Target, Sedlin from Taphrinales: MITLVGVIGRQDKPLYLKTYENERYSDARLIELAFAACDIFHERIETKARLNDSYFGRLIALEGILLFGSMSNTQIRFVIALQEKTVVINEGKVRHVLSRIQAEYTRAVMNPFHLARVDENGPIVSSNMDRAISQIVASWSHS

Starting nanobody (VHH): DVQLVESGGGLVQPGGSLRLSCAASESIFSNSFMAWYRQGPGEQRELVAVITSLGGTYYADSVKGRFTISRDNAKNMVYLLMSNLRPEDTAVYYCNRGTNGPWGQGTQVTVSS

This is the structural model for those sequences.
Amino acid sequence: MITLVGVIGRQDKPLYLKTYENERYSDARLIELAFAACDIFHERIETKARLNDSYFGRLIALEGILLFGSMSNTQIRFVIALQEKTVVINEGKVRHVLSRIQAEYTRAVMNPFHLARVDENGPIVSSNMDRAISQIVASWSHS
Amino acid sequence: DVQLVESGGGLVQPGGSLRLSCAASESIFSNSFMAWYRQGPGEQRELVAVITSLGGTYYADSVKGRFTISRDNAKNMVYLLMSNLRPEDTAVYYCNRGTNGPWGQGTQVTVSS
């Protein structure tokens, strides 16, 4: 089950950060892990060869929770947390979810009202994005 | 091994302000986010604010707009400026780089009329 969706802007600014139904970890714990993931992104970019793929894979693995991430060409990072029941995770499914989240981010920031009022590093406030991300999160459980 | 020292707490009236300080060892501070937590009487420790190594910030909804986190990387210091304090903000405040200890002693903030 997806329990967190994060969109992290340049300079590690949290542009969108939502938690979802989680029985094992507090919302605060999930948010901490999203920011720990920022440090993991930074480390991998600096210490490893550049990735040809936007997908960074598994960033954090703890008991009962996994964090996965991707990064756009504009250095916007996308993070999900999965409350894990089993060891095996379909990474193709994870890639797809992250790409859908990126598409919704792009749609939200391309809104003329957003562009006219807020720089790209401002928080995203969009009920349309909230609904779209909630639908993506709900669809995880049915696949 | 003392790696975290919180200070600046005290007794304050509702609506008042306090500035908390956290001195951290270089081994804790370097290339890591830092956060402030608080624990009220009979409550679990909760996240209050986060600042990343690059200066990105996050605030819990209960303190957003009233608290400001900042850091001084040259001095290995993290600060929490608390404004418009409420009785619900009464707690021991801790800084750390997440839940992976060690924890300092914390600093007591008491807001009472």

Residues were numbered sequentially along each chain, without an antibody numbering scheme. All structures were computed, and each outcome was inferred from a model's assessment of the interface rather than measured.

The site lay along a Sedlin helix bearing hydrophobic Ile31, Phe35 and Ala36 among charged Arg29, Glu32 and Asp39. Beside it, a loop and strands supplied Gln11, Asp12, Pro14 and Leu17. The nanobody met this surface with its three CDR loops and framework residues Tyr37 and Leu47.

## Variant 1

In the binder's CDR2, Val50 to Asn was paired with Thr57 to Ser. Val50 had rested on target Phe35, while Thr57 only grazed target Pro14. Predicted binding was weaker, and the starting design remained the incumbent. No reliable pose emerged, but a polar amide may have been a poor neighbour for the aromatic ring.

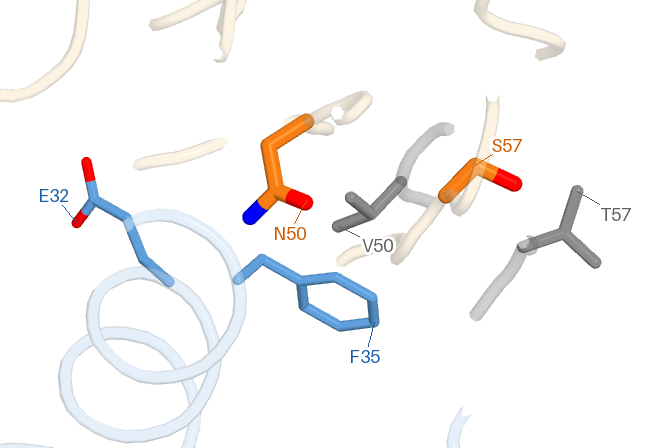
Val50 to Asn and Thr57 to Ser, with old side chains in gray, new ones in orange, and target Glu32 and Phe35 in blue. In every panel, a dashed line is a polar contact in that particular model; only those that persist from model to model count as bonds in the text.

## Variant 2

Val50 to Tyr and Thr99 to Gln changed binder residues that lay against target Phe35 and Arg29, respectively. The pair brought a predicted loss and was dropped. The binder could not be placed with confidence, so crowding by the larger tyrosine was only a possibility.

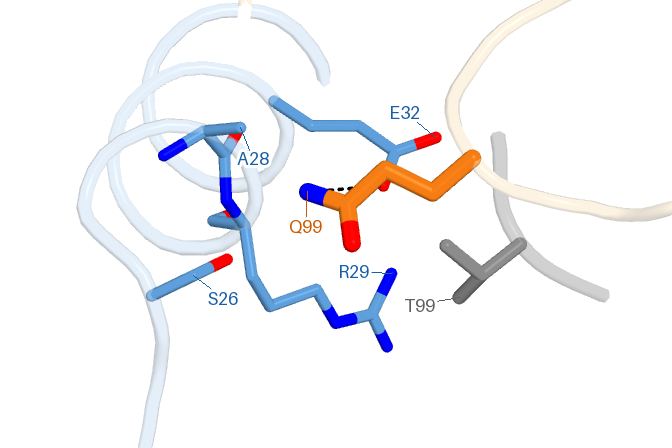
Thr99 to Gln, with target Ala28, Arg29 and Glu32.

## Variant 3

Thr52 to Glu replaced a CDR2 residue that hydrogen-bonded to target Asp12 and touched target Phe35. The modelled interaction got weaker. There was no dependable pose, though a longer, negatively charged side chain would plausibly be repelled by Asp12.

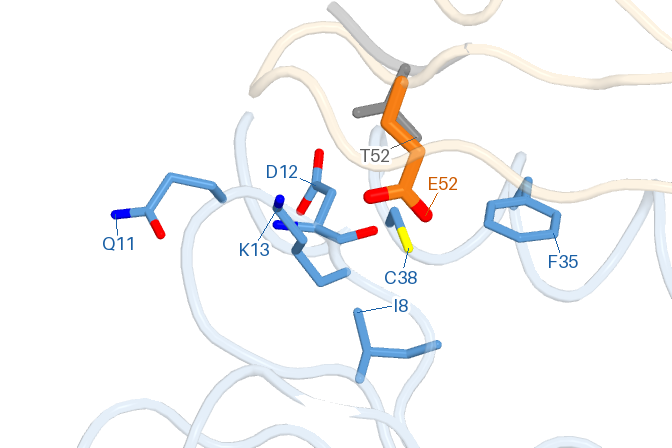
Thr52 to Glu laid onto the earlier design's pose, with target Gln11, Asp12 and Phe35.

## Variant 4

Ser32 to Lys in CDR1 came with Gly98 to Asn in CDR3. The serine had brushed target Asp39, and the glycine had no consistent contact. Predicted affinity increased, making this the incumbent.

Binder Asn98 hydrogen-bonded to target Arg29 and made a backbone hydrogen bond with target Glu32, while Lys32 still only brushed Asp39. The new bonds suggested a role for Asn98, but neither replacement was tested alone.

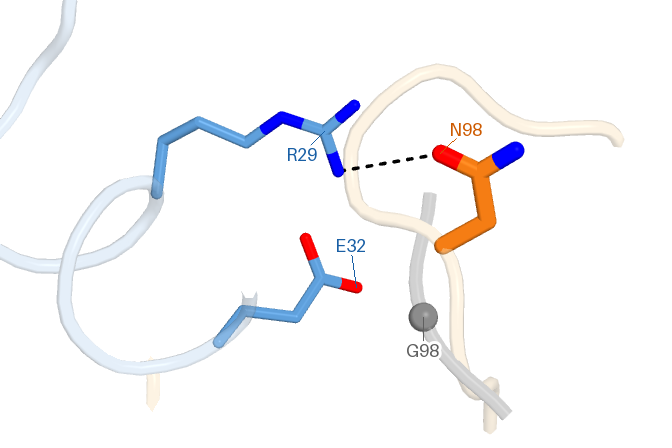
Gly98 to Asn, with target Arg29 and Glu32.

## Variant 5

Tyr58 to Trp altered a CDR2 ring that lay across target Pro14, Leu17, Ile31 and Phe35. The predicted gain was large, and this variant became the incumbent.

Trp58 sat on target Ile31 and Phe35, and elsewhere binder Lys32 formed a salt bridge with target Glu43. The tryptophan reached no new partners, so its broader, less polar ring may simply have covered this hydrophobic patch better.

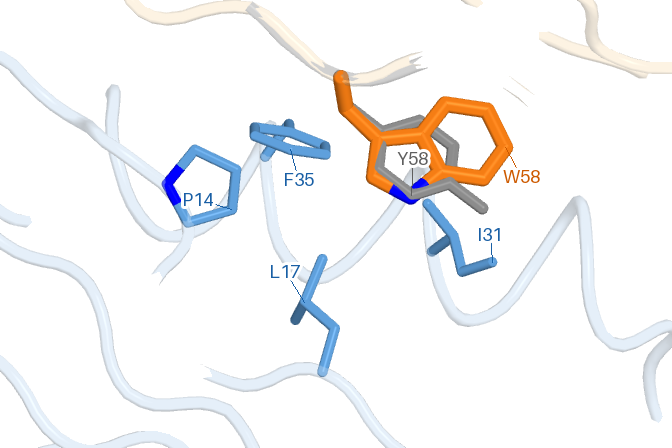
Tyr58 to Trp, with target Pro14, Leu17, Ile31 and Phe35.

## Variant 6

The binder received Phe33 to Gly, Leu54 to Phe and Gly56 to Asp. Phe33 had covered target Glu32, Phe35 and Ala36, with a backbone hydrogen bond to Asp39. Leu54 had touched target Gln11, Asp12 and His42, and Gly56 had bonded to Gln11, backbone to backbone.

The combination was predicted to be severely damaging, and it gave no reliable pose. Removing the ring at 33, adding bulk at 54 or placing an acid near target Asp12 could each have contributed.

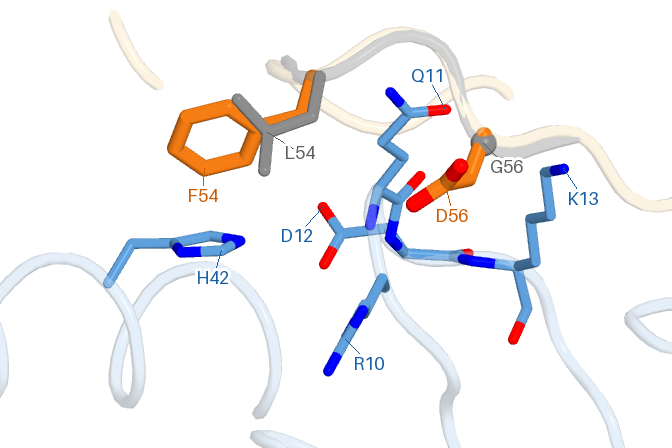
Leu54 to Phe and Gly56 to Asp laid onto the earlier design's pose, with target Gln11, Asp12 and His42.

## Variant 7

Phe33 to Arg exchanged the binder's ring on the target helix for a positive charge, and Thr57 to Leu altered the marginal contact with target Pro14. Predicted binding was much weaker.

Arg33 still reached target Phe35 and Ala36, kept the backbone bond and added a salt bridge to Asp39, but lost contact with Glu32. Leu57 stayed peripheral. A charge pair apparently could not make up for aromatic packing, although the second replacement left the cause uncertain.

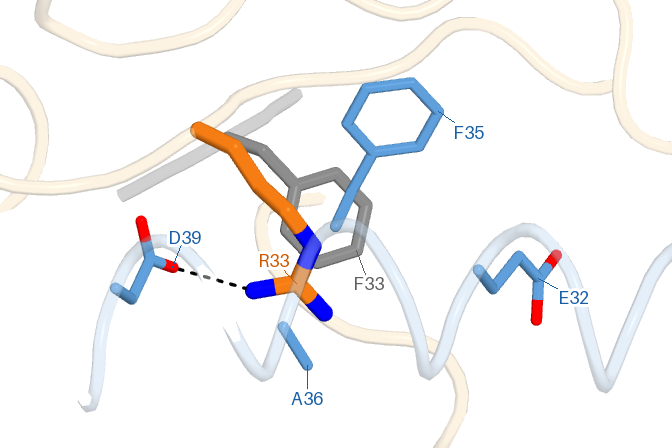
Phe33 to Arg, with target Glu32, Phe35, Ala36 and Asp39.

## Variant 8

Val50 to Pro was made alone, at the binder position resting on target Phe35. It was predicted to be tolerated, with no clear change, and was not kept. Proline preserved that contact, probably because it too is compact and nonpolar. Binder Thr52 gained contact with target Cys38, while binder Thr99 lost a backbone hydrogen bond to target Glu32.

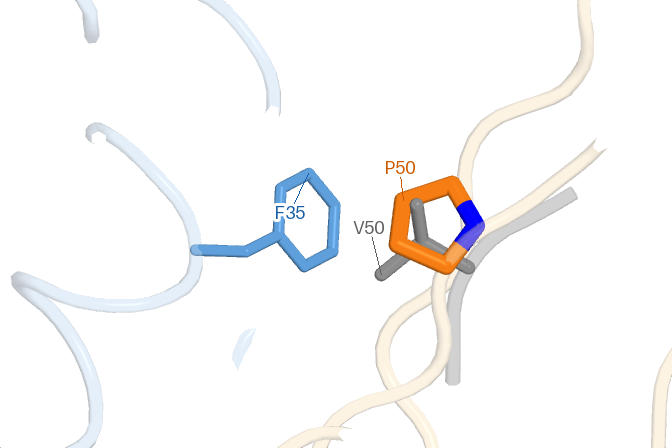
Val50 to Pro, with target Phe35.

## Variant 9

Ser53 to Asn, Thr99 to Ile and Asn100 to Lys were combined in the binder. Ser53 had no regular partner, Thr99 hydrogen-bonded to target Glu32 through side chain and backbone, and Asn100 skimmed target Arg29. Predicted affinity was about the same, so the incumbent stood.

Ile99 kept the backbone bond and leaned on Arg29 and Glu32, perhaps offsetting the lost hydroxyl bond. The other two positions stayed on the margins.

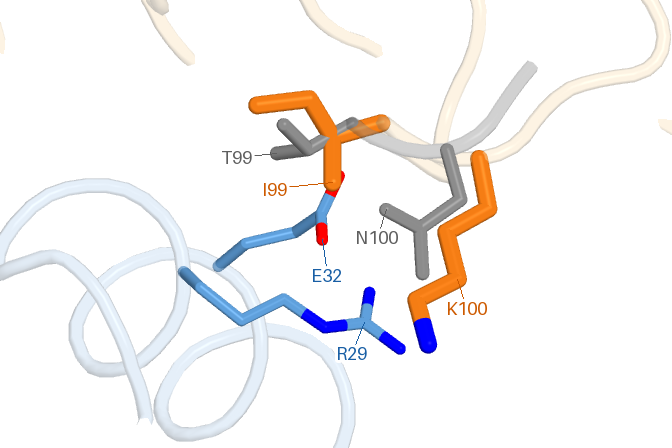
Thr99 to Ile and Asn100 to Lys, with target Arg29 and Glu32.

## Variant 10

Lys32 to Ser and Phe33 to Val both fell in CDR1. The lysine had touched target Asp39 and paired with Glu43, and the phenylalanine had covered the adjoining helix surface. A large predicted loss followed. No trustworthy pose was obtained, but giving up both the charge and the ring probably loosened the loop's hold.

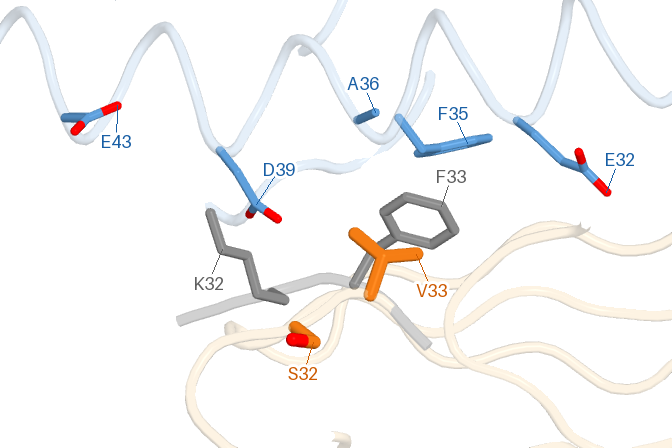
Phe33 to Val and Lys32 to Ser, with target Phe35, Ala36, Asp39 and Glu43.

## Variant 11

Phe33 to Ile, at the same helix contact, accompanied Arg97 to Pro in CDR3. Arg97 had formed a salt bridge with target Asp39. The modelled interaction got far weaker.

Ile33 retained target Phe35 and Ala36 but not Glu32, which Pro97 only grazed. The salt bridges from binder Arg97 and Lys32 both disappeared. Lost charge pairs, the missing ring and proline's constraint on the backbone were all plausible causes.

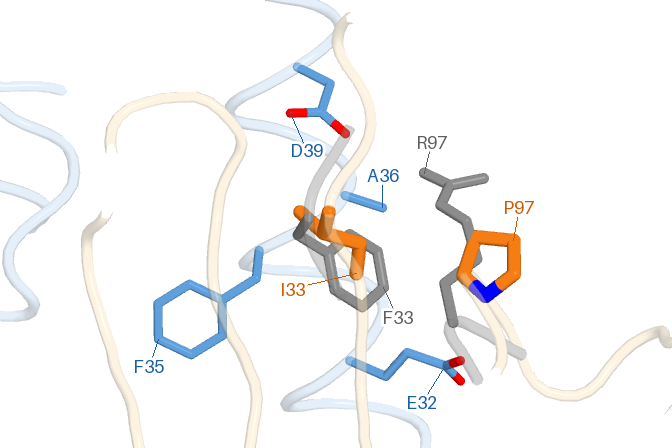
Phe33 to Ile and Arg97 to Pro, with target Glu32, Phe35, Ala36 and Asp39.

## Variant 12

CDR2 took Val50 to Pro, Thr52 to Ser and Leu54 to Met. On the target, the valine had touched Phe35, the threonine Asp12 and Phe35, and the leucine Gln11, Asp12 and His42. The set was predicted to be advantageous and became the incumbent.

All three positions kept their partners, including the hydrogen bond to Asp12. Target Glu32 gained contact with binder Leu47 and lost its backbone bond with binder Thr99. These contacts did not clearly explain the gain. Since Pro50 alone had been neutral, it probably involved Ser52, Met54 or the combination.

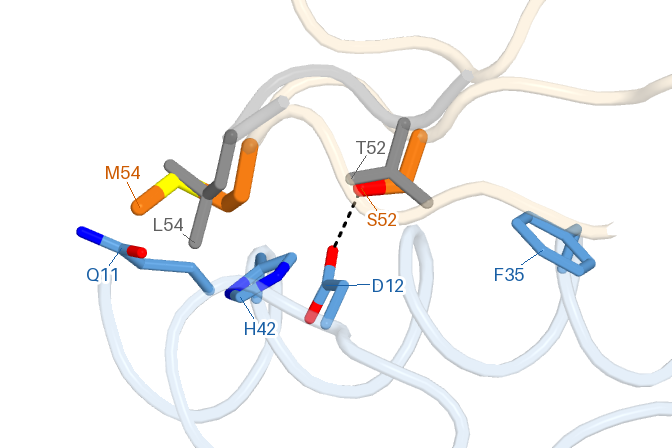
Thr52 to Ser and Leu54 to Met, with target Gln11, Asp12, Phe35 and His42.

## Variant 13

The binder replacements were Asn31 to Thr, Lys32 to Leu and Trp58 to Phe. Asn31 had brushed target Asp39, Lys32 had paired with target Glu43, and Trp58 had covered target Leu17, Ile31 and Phe35. Predicted binding hardly changed, and the incumbent was retained.

Thr31 stayed marginal, Leu32 lay against Asp39, and Phe58 covered the same patch. Binder Arg97 gained a salt bridge to Asp39 and binder Thr99 gained hydrogen bonds to target Glu32, possibly compensating for the lost lysine bridge.

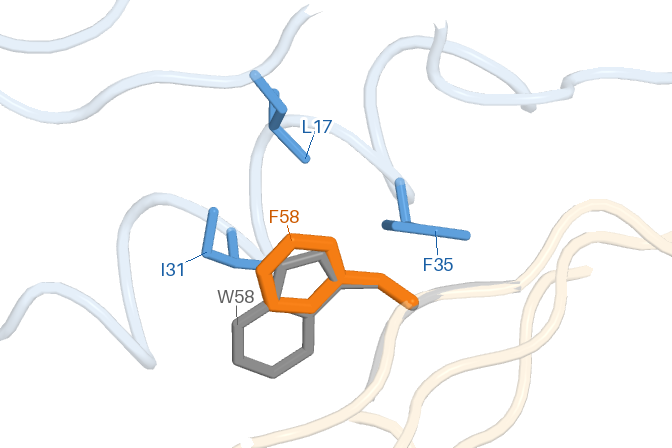
Trp58 to Phe, with target Leu17, Ile31 and Phe35.

## Variant 14

Phe33 to Leu was the sole replacement. In the incumbent, this ring lay on target Phe35 and Ala36, and its backbone bonded to Asp39. Predicted affinity decreased sharply.

Leu33 kept Phe35 and the backbone bond but no longer reached Ala36. Binder Ser52 also came away from Phe35, while binder Ser53 gained a hydrogen bond to Asp39. Hydrophobicity alone seemed insufficient here, suggesting that the ring's size and flat shape mattered.

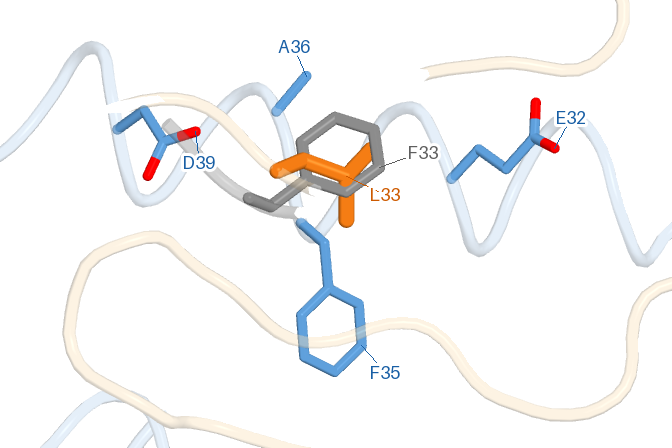
Phe33 to Leu, with target Glu32, Phe35, Ala36 and Asp39.

## Variant 15

Phe33 to Leu, facing the target helix, was joined by Ile51 to Leu, at a binder position that just reached target Phe35. The predicted loss was large.

Leu51 made no steady contact, and binder Ser52 again left Phe35. This time Leu33 touched both Phe35 and Ala36 on the target, so losing Ala36 was unlikely to be the whole explanation for leucine's effect.

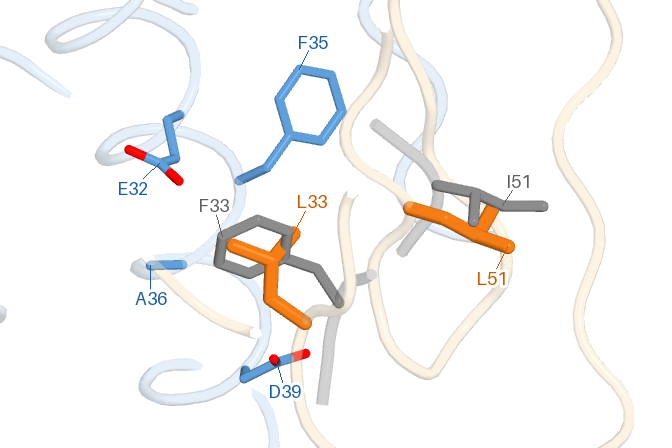
Phe33 to Leu and Ile51 to Leu, with target Phe35, Ala36 and Asp39.

## Variant 16

Phe33 to Leu was paired with Ser52 to Gly. Both binder residues had touched target Phe35, and the serine had hydrogen-bonded to target Asp12. Predicted binding was far weaker.

Leu33 kept the ring's partners, but Gly52 lost Asp12 and scarcely reached Phe35. Binder Leu47 also withdrew from target Ile31 and Glu32. Because Leu33 alone had caused a large predicted loss, the glycine's own cost was unclear.

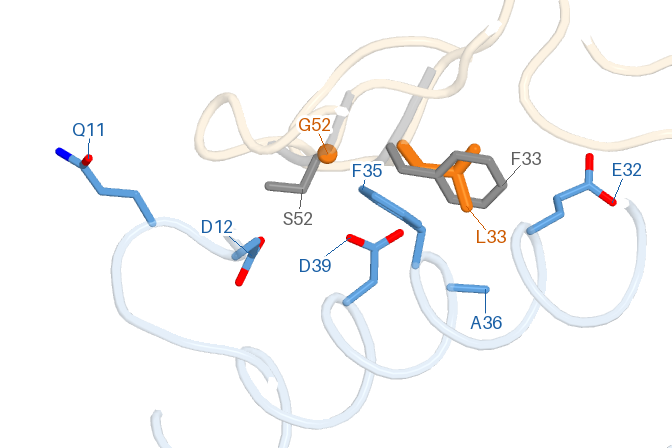
Phe33 to Leu and Ser52 to Gly, with target Asp12, Phe35, Ala36 and Asp39.

## Variant 17

Pro50 to Val, Ser52 to Lys and Met54 to Leu changed the CDR2 residues that together touched target Gln11, Asp12, Phe35 and His42. The modelled interaction got much weaker, and no pose could be trusted.

Val50 and Leu54 had served in earlier incumbents, which made Lys52 the likeliest cause. Although its charge complemented Asp12, lysine may have been too long for this spot, like the glutamate tried earlier.

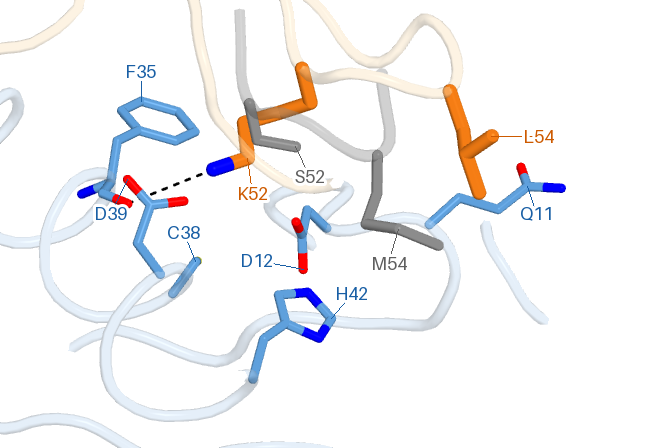
Ser52 to Lys and Met54 to Leu, with target Gln11, Asp12, Phe35 and His42.

## What the predictions favored

The best design was variant 12: DVQLVESGGGLVQPGGSLRLSCAASESIFSNKFMAWYRQGPGEQRELVAPISSMGGTWYADSVKGRFTISRDNAKNMVYLLMSNLRPEDTAVYYCNRNTNGPWGQGTQVTVSS

It carried Ser32 to Lys, Val50 to Pro, Thr52 to Ser, Leu54 to Met, Tyr58 to Trp and Gly98 to Asn. Its interface was modelled with confidence, and its predicted binding was far stronger than the starting design's.

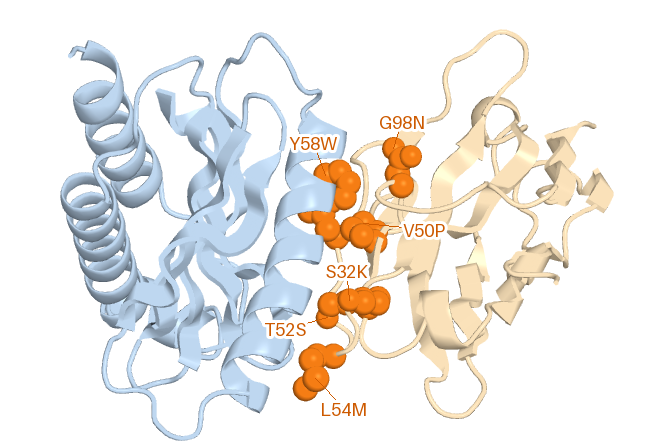
The final complex, with Sedlin in pale blue, the nanobody in pale orange and side chains that differ from the start as orange spheres.

The predictions favored a binder that surrounded target Phe35 with two aromatic rings and two small side chains. At binder position 33 they favored phenylalanine, as every variant without it suffered a large predicted loss. At 58, over target Leu17, Ile31 and Phe35, tryptophan was much preferred to tyrosine, and phenylalanine was tolerated alongside other replacements. Position 50 suited compact, nonpolar valine or proline, and 52 suited serine or threonine, whose hydroxyl could bond to target Asp12.

Around this core, binder Met54 or Leu54 lay against target Gln11, Asp12 and His42, and binder Gly56 bonded to the Gln11 backbone. Framework Tyr37 and Leu47 met the helix around target Glu32 but were never varied. Binder Lys32 and Asn98 brought a predicted gain together, although the lysine's bridge to target Glu43 appeared replaceable. The predictions argued against replacing binder Phe33, even with leucine, against long charged side chains at 52 and, less certainly, against polar or bulky ones at 50.